# Minibinder variants against a CHC2-type zinc finger protein

The target is a zinc finger CHC2-type domain-containing protein from a Planctomycetota bacterium.

Target sequence: MDYFRRLPLFDIIQTAKDFGVDVEWAISRRKEYLNQRIAELESDQQAVLQAFSGNNELNRFLLLDSIRFLNKEIRKCEMELNYKNAGKSRMTQADIEKAKNYPIENLLQSVRNGKTNCINHEDKRPSMDIRNNFVYCYSCGFHGDAITVYRKLHNVDFVTAVKNLNSF

Starting binder sequence: MLSKKEQKKKKKYLKEENELFIEYLLERAAEIIKKVAEEGGENAEEDMKFAKYLLDKAEITAKKNAQ

Computed backbone of the complex, before any changes:
Amino acid sequence: MDYFRRLPLFDIIQTAKDFGVDVEWAISRRKEYLNQRIAELESDQQAVLQAFSGNNELNRFLLLDSIRFLNKEIRKCEMELNYKNAGKSRMTQADIEKAKNYPIENLLQSVRNGKTNCINHEDKRPSMDIRNNFVYCYSCGFHGDAITVYRKLHNVDFVTAVKNLNSF
Amino acid sequence: MLSKKEQKKKKKYLKEENELFIEYLLERAAEIIKKVAEEGGENAEEDMKFAKYLLDKAEITAKKNAQ
């Protein structure tokens, strides 16, 4: 009955044709499922956030790990919902994702063992950690991905940073 | 300067950046906790205080990001 709810969007066109089903209807079934799934995941996330009132450190780690998992699942659903074919001529979500993945180490100087001097404050010793293409300064709290780092270094707005990071 | 479309994309980006920050904080806290459990050492108490600091920041970020 809801066979198309189980199919990723990029498989639906051919499968709907094979079954003799309207393609737009088949796509709508998958999109309905994805939206329902997001709502369920967001409800679960709210329940986890309400459980933090406890003060057990092990429980806090497990709750935060659940938040991390739920965040990833929501992003997967949203990425599929926002899938678009062809003809991109303006700043898209794909442009933002590409800019986020620009190697941060290419923007920074003297990176050694995943550390460098902070770009947000003057430090005498490297205080900014680089891990998984993300920075965090333990001294001043500056953090972010490649877009944040580029904006800080060049004092430009979000759109300009995305464009410039995509032009490398 | 930013259009409504671009403002929505920036807001979504900031939310996703906070999700990456939470992931970073949890990974670092887990590494420290594992180190203390396997090696102990004279710095174990300070290491656990730092892990707690990282978990505190992750919780604050998660609550802020949900609203």

All structures and binding outcomes here are computed predictions, not measurements.

## 1. Positions 6, 21 and 28

The starting binder takes glutamine in place of Glu6, leucine in place of Phe21 and isoleucine in place of Arg28. Predicted binding is much weaker, and no reliable pose emerges. Phe21 originally rests against target Phe134, Tyr136 and His143, an aromatic patch that leucine may fill poorly.

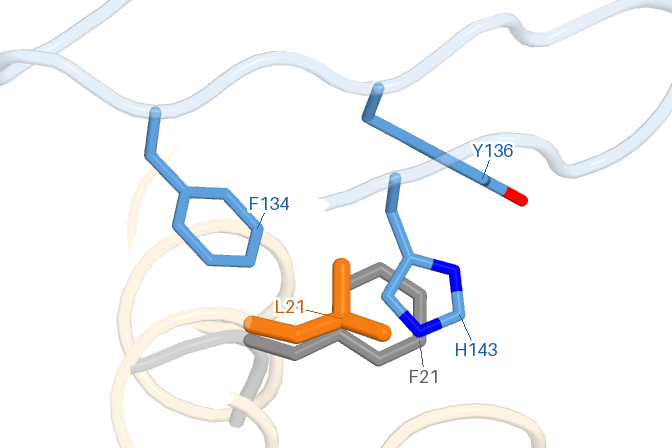
Leucine (orange) in place of Phe21 (gray), overlaid on the earlier pose beside target Phe134, Tyr136 and His143 (blue). Throughout, dashed lines are the polar contacts of just the one model drawn; the text follows the consensus of the predictions, so the two can differ.

## 2. Positions 16, 23 and 26

With arginine in place of Glu16, Glu23 and Leu26, the variant greatly underperforms in silico. Its placement is uncertain. The original glutamates form salt bridges with target Lys100 and Lys72, and Leu26 touches target Arg68, so added positive charge is probably repelled.

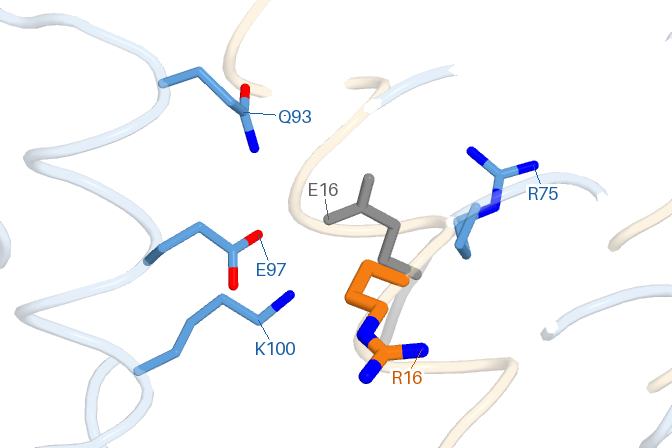
Arginine in place of Glu16, overlaid on the earlier pose near target Arg75, Glu97 and Lys100.

## 3. Positions 2, 9 and 12

Glutamate in place of Leu2, methionine in place of Lys9 and alanine in place of Lys12 reduce predicted binding. Methionine cannot reproduce Lys9's hydrogen bond to the backbone of target Met91, but without a dependable pose the cause stays open.

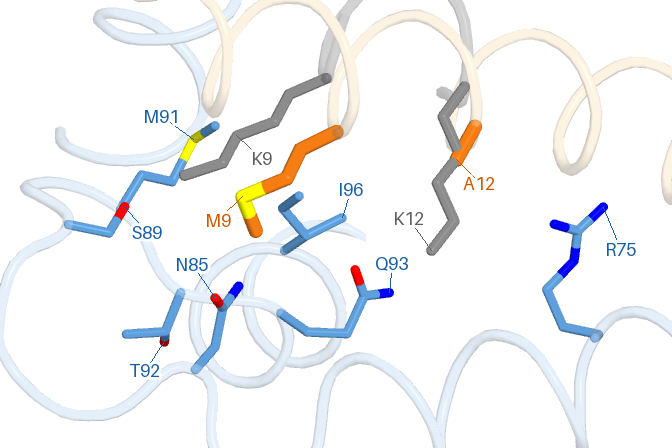
Methionine in place of Lys9 and alanine in place of Lys12, near target Met91, Gln93 and Ile96.

## 4. Positions 2, 12 and 31

This variant has isoleucine in place of Leu2, arginine in place of Lys12 and glutamine in place of Glu31. Predicted binding is weaker, with the pose unresolved. Leu2 and Lys12 only graze the target, so losing Glu31's salt bridge to target Arg131 is a plausible cause.

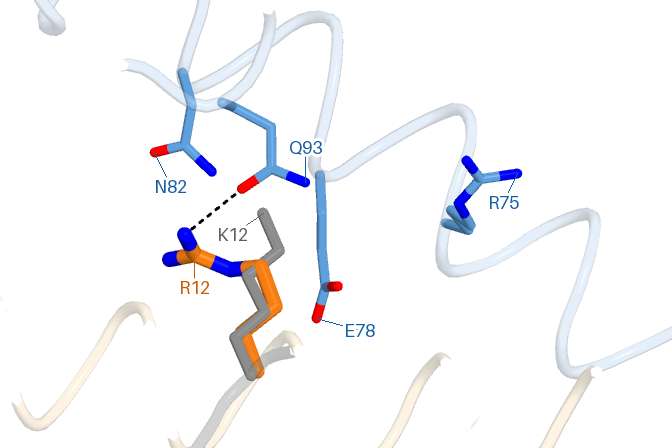
Arginine in place of Lys12, near target Glu78, Asn82 and Gln93.

## 5. Positions 21, 57 and 63

Glutamine in place of Phe21, tryptophan in place of Lys57 and valine in place of Lys63 sharply reduce predicted binding. No convincing complex emerges. Phe21 and Lys57 both lean on target Tyr136, which a polar amide and a bulky indole may fit poorly.

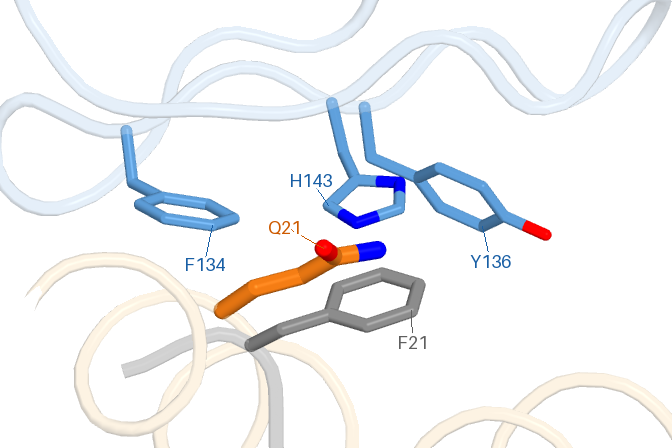
Glutamine in place of Phe21, overlaid on the earlier pose beside target Phe134, Tyr136 and His143.

## 6. Positions 10, 20 and 37

With tyrosine in place of Lys10, arginine in place of Leu20 and lysine in place of Ala37, predicted binding is improved. This becomes the working design.

Tyr10 stays against target Phe158 and trades likely repulsion from target Arg151 for a hydrogen bond. Arg20 still lies on target Phe134 and adds a hydrogen bond to the target backbone at Asn132. Either could explain the gain, while Lys37 makes no lasting contact.

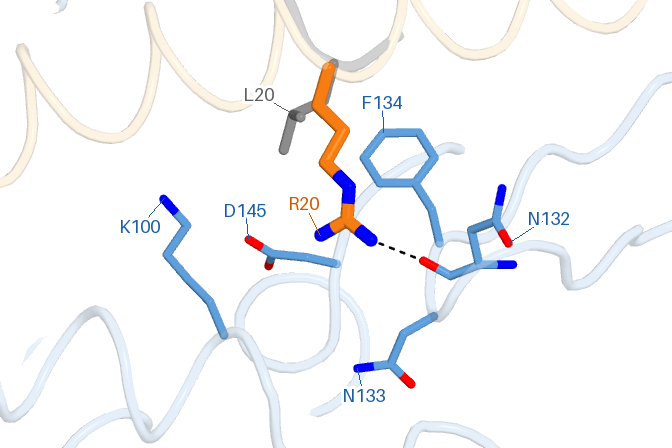
Arginine in place of Leu20, near target Asn132, Asn133 and Phe134.

## 7. Positions 10, 20 and 21

Phenylalanine in place of Tyr10, leucine in place of Arg20 and glutamate in place of Phe21 make predicted binding much weaker than the working design's. The pose is uncertain. Neither newly gained hydrogen bond can form, and burying a carboxylate in the target's aromatic patch is probably costly.

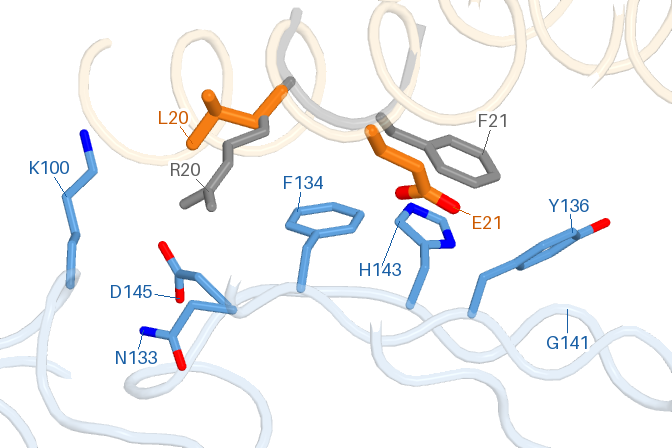
Leucine in place of Arg20 and glutamate in place of Phe21, overlaid on the earlier pose near target Phe134, Tyr136 and His143.

## 8. Positions 19, 23 and 52

The replacements are aspartate in place of Glu19, lysine in place of Glu23 and glutamate in place of Lys52. The variant underperforms heavily in silico and cannot be placed reliably. Glu52 might suit nearby target Arg60, but reversing Glu23's charge forfeits its salt bridge, currently with target Arg68.

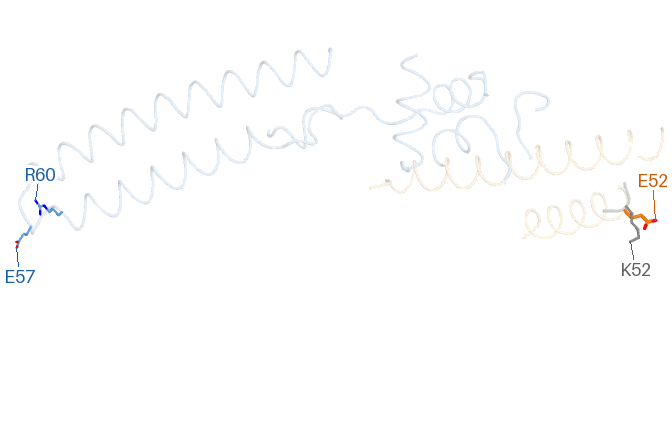
Glutamate in place of Lys52, beside target Glu57 and Arg60.

## 9. Positions 2, 21 and 52

With proline in place of Leu2, tyrosine in place of Phe21 and arginine in place of Lys52, predicted binding is greatly reduced. No trustworthy pose results. Even an added hydroxyl may disturb the target's aromatic patch, although Leu2's contact with target Val159 could also matter.

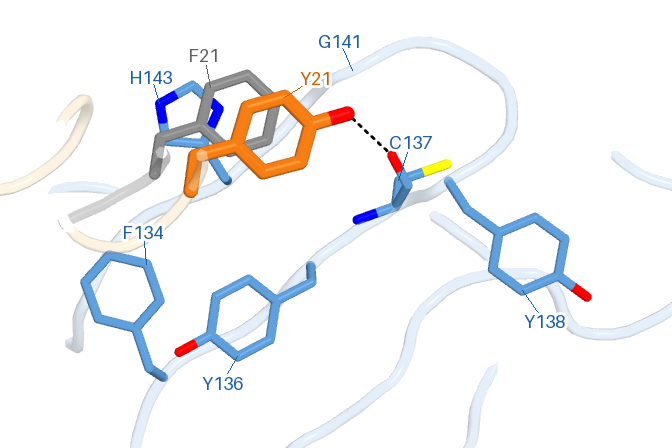
Tyrosine in place of Phe21, near target Phe134, Tyr136 and His143.

## 10. Positions 24, 28 and 66

This variant carries phenylalanine in place of Tyr24, lysine in place of Arg28 and valine in place of Ala66. It outperforms the working design in silico and is carried forward.

Phe24 nestles among target Asp129, Arg131, Phe134 and Tyr136, suggesting that the ring matters more than tyrosine's hydrogen bonds to target Asp129 and Tyr138. Lys28 also gives up a bond to Tyr138, while Val66 gains hydrophobic contact with target Leu49. The separate contributions are unknown.

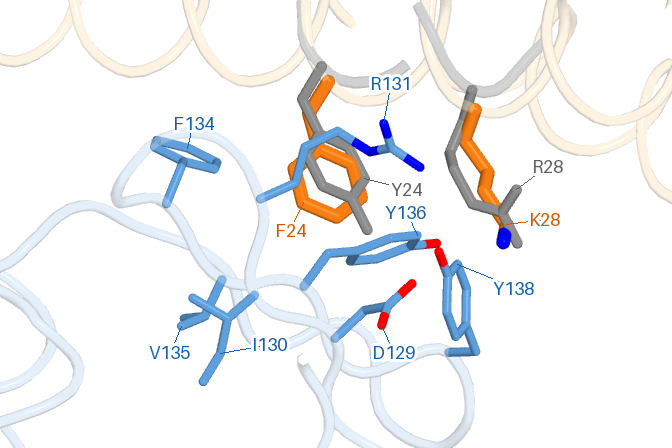
Phenylalanine in place of Tyr24 and lysine in place of Arg28, near target Asp129, Arg131 and Tyr138.

## 11. Positions 19, 23 and 24

Leucine in place of Glu19, arginine in place of Glu23 and isoleucine in place of Phe24 leave predicted binding far weaker. The complex is unresolved. Arg23 would face positive target Arg68 and Lys72, and branched isoleucine probably cannot copy the flat ring's packing.

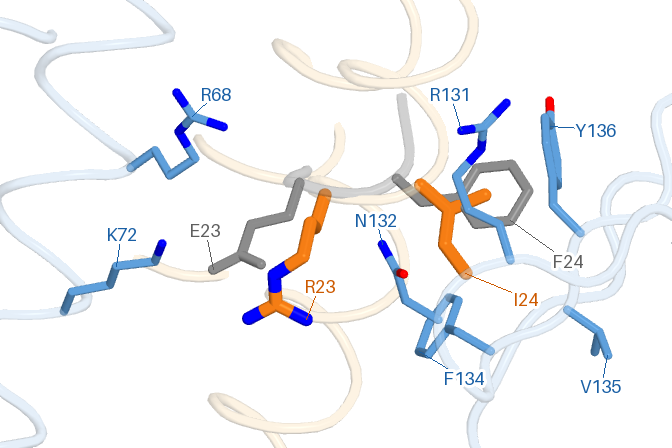
Isoleucine in place of Phe24 and arginine in place of Glu23, overlaid on the earlier pose near target Arg68, Lys72 and Phe134.

## 12. Positions 9, 28 and 63

With valine in place of Lys9, methionine in place of Lys28 and isoleucine in place of Lys63, the variant underperforms in silico. Val9 touches target Met91 but loses lysine's hydrogen bonds and its contact with target Ile96, so it may be too short. Met28 and Ile63 merely brush the target.

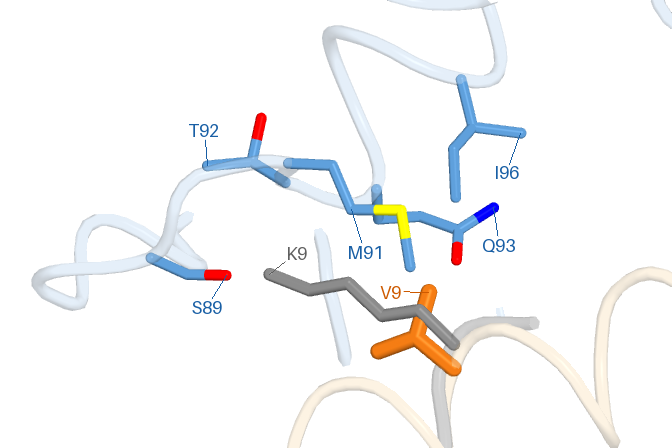
Valine in place of Lys9, near target Ser89, Met91 and Ile96.

## 13. Positions 13, 20 and 50

Serine in place of Tyr13, tyrosine in place of Arg20 and isoleucine in place of Phe50 greatly reduce predicted binding. Ser13 bonds to target Lys100 but appears too small to reach target Asp145, Ile147 and Thr148 as tyrosine does. Tyr20 loses arginine's bonds to the target backbone, and Ile50 loses contact with target Tyr138.

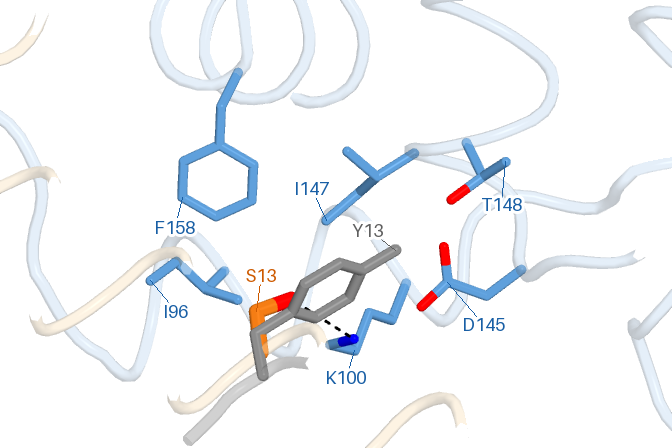
Serine in place of Tyr13, near target Lys100, Asp145, Thr148 and Phe158.

## 14. Positions 5, 9 and 66

The binder takes glutamate in place of Lys5, leucine in place of Lys9 and alanine in place of Val66. Predicted binding is stronger, making this the working design.

Leu9 gives up hydrogen bonds but spans target Met91, Gln93 and Ile96. Glu5 skims target Lys88, where its charge may help, and binder Glu6 gains a bond to the backbone of target Arg90. Ala66 loosens the contact with target Leu49, which therefore seems dispensable.

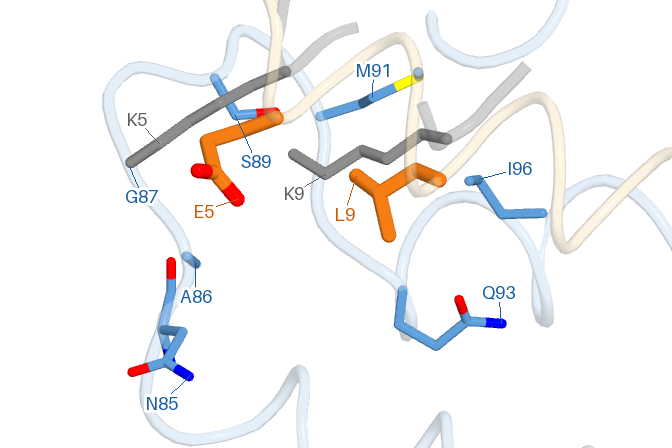
Leucine in place of Lys9 and glutamate in place of Lys5, near target Asn85, Met91 and Ile96.

## 15. Positions 20, 30 and 55

With methionine in place of Arg20, asparagine in place of Ala30 and valine in place of Leu55, predicted binding is essentially unchanged. The working design stays. Met20 keeps target Phe134 and trades the backbone bond for contact with target Asp145. Asn30 bonds to target Arg60, perhaps offsetting lost packing against target Phe61.

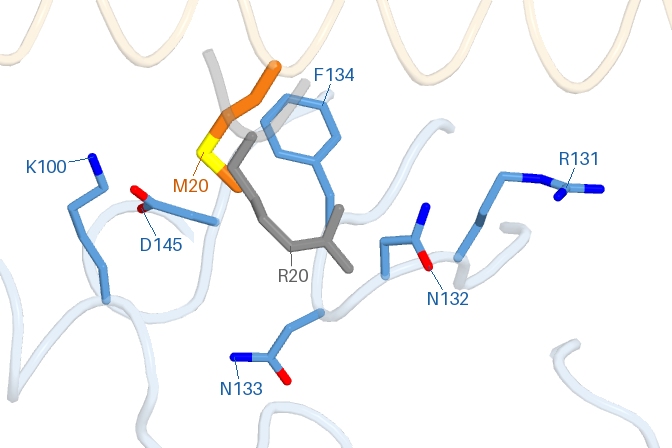
Methionine in place of Arg20, near target Asn132, Phe134 and Asp145.

## 16. Positions 17, 31 and 66

Alanine in place of Glu17, histidine in place of Glu31 and arginine in place of Ala66 weaken predicted binding. Ala17 loses the hydrogen bond to target Thr148, and His31 the salt bridge to target Arg131. Either loss could be responsible, and Arg66 adds no stable contact.

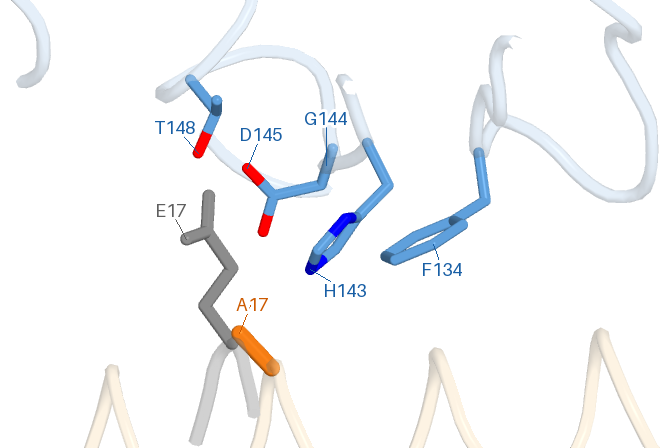
Alanine in place of Glu17, near target Phe134, Gly144 and Thr148.

## 17. Positions 9, 16 and 17

With lysine in place of both Leu9 and Glu16, and arginine in place of Glu17, the variant underperforms severely in silico. The binder shifts, and none of the new residues holds a contact. Giving up the glutamates' bonds to target Lys100 and Thr148 plausibly unsettles the original pose.

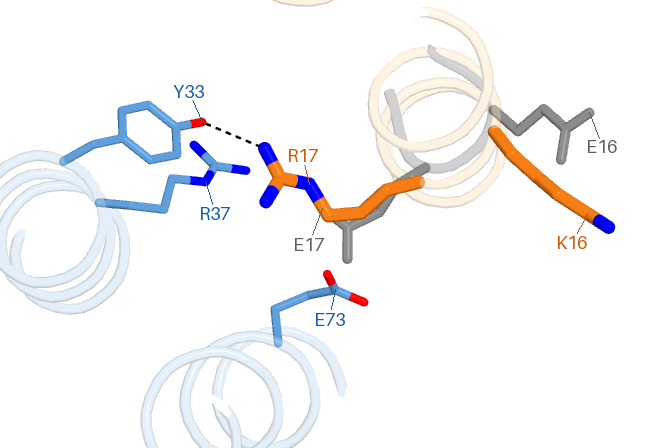
Arginine in place of Glu17 and lysine in place of Glu16, with the old binder overlaid on the new pose and target Tyr33, Arg37 and Glu73 drawn.

## 18. Positions 16, 19 and 62

This variant has lysine in place of both Glu16 and Glu19, and tyrosine in place of Ala62. Predicted binding is reduced. On the target, Lys16 bridges to Glu78 and Glu97, while binder Lys19 bonds to target Gln45 and Tyr62 meets target Leu49. Losses elsewhere, including binder Leu26 against target Phe61, may outweigh these gains, but the contacts do not settle it.

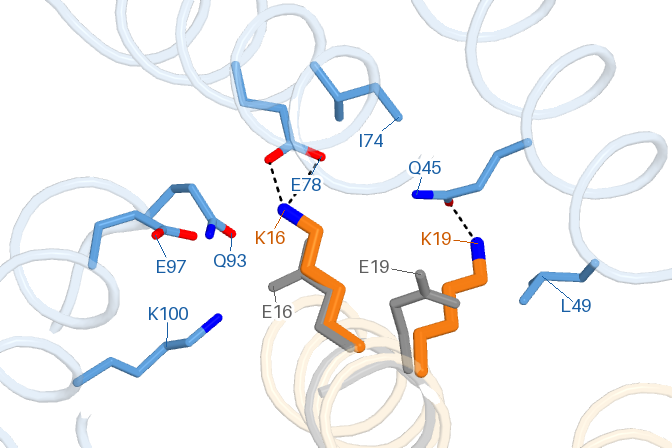
Lysine in place of Glu16 and Glu19, with the old binder overlaid on the new pose near target Gln45, Glu78 and Glu97.

## The final design and what the target favors

Variant 14 is the best overall, with far stronger predicted binding than the start. It retains the replacements Glu5, Leu9, Tyr10, Arg20, Phe24, Lys28 and Lys37.

Final sequence: MLSKEEQKLYKKYLKEENERFIEFLLEKAAEIIKKVKEEGGENAEEDMKFAKYLLDKAEITAKKNAQ

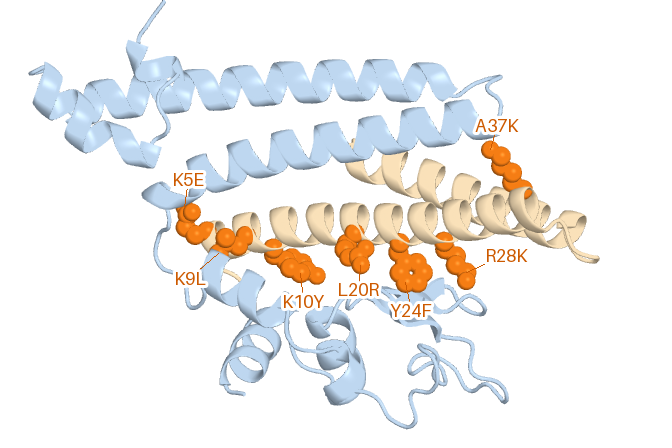
The final complex, with the target pale blue, the binder pale orange and side chains that differ from the start as orange spheres.

Because replacements come in groups, preferences at single positions are inferences. The predictions favor an aromatic face on the binder's first helix: Tyr13 bonding to target Asp145 and Thr148, Phe21 and Phe24 covering target Phe134 and Tyr136, and Tyr10 beside target Arg151 and Phe158.

Around these rings, they favor glutamates at binder positions 16, 23 and 31, facing target Lys100, Arg68 or Lys72, and Arg131 respectively, with Glu17 bonding to target Thr148. Binder position 20 appears to accept a long, flexible arginine or methionine. Position 9 suits leucine, though hydrophobicity alone seems insufficient, since variants with valine or methionine there underperform in silico.

The predictions disfavor positive charge at binder positions 16, 17 and 23, losing the ring at 13 or 24, neutralizing Glu31, and every tested replacement of Phe21, even tyrosine.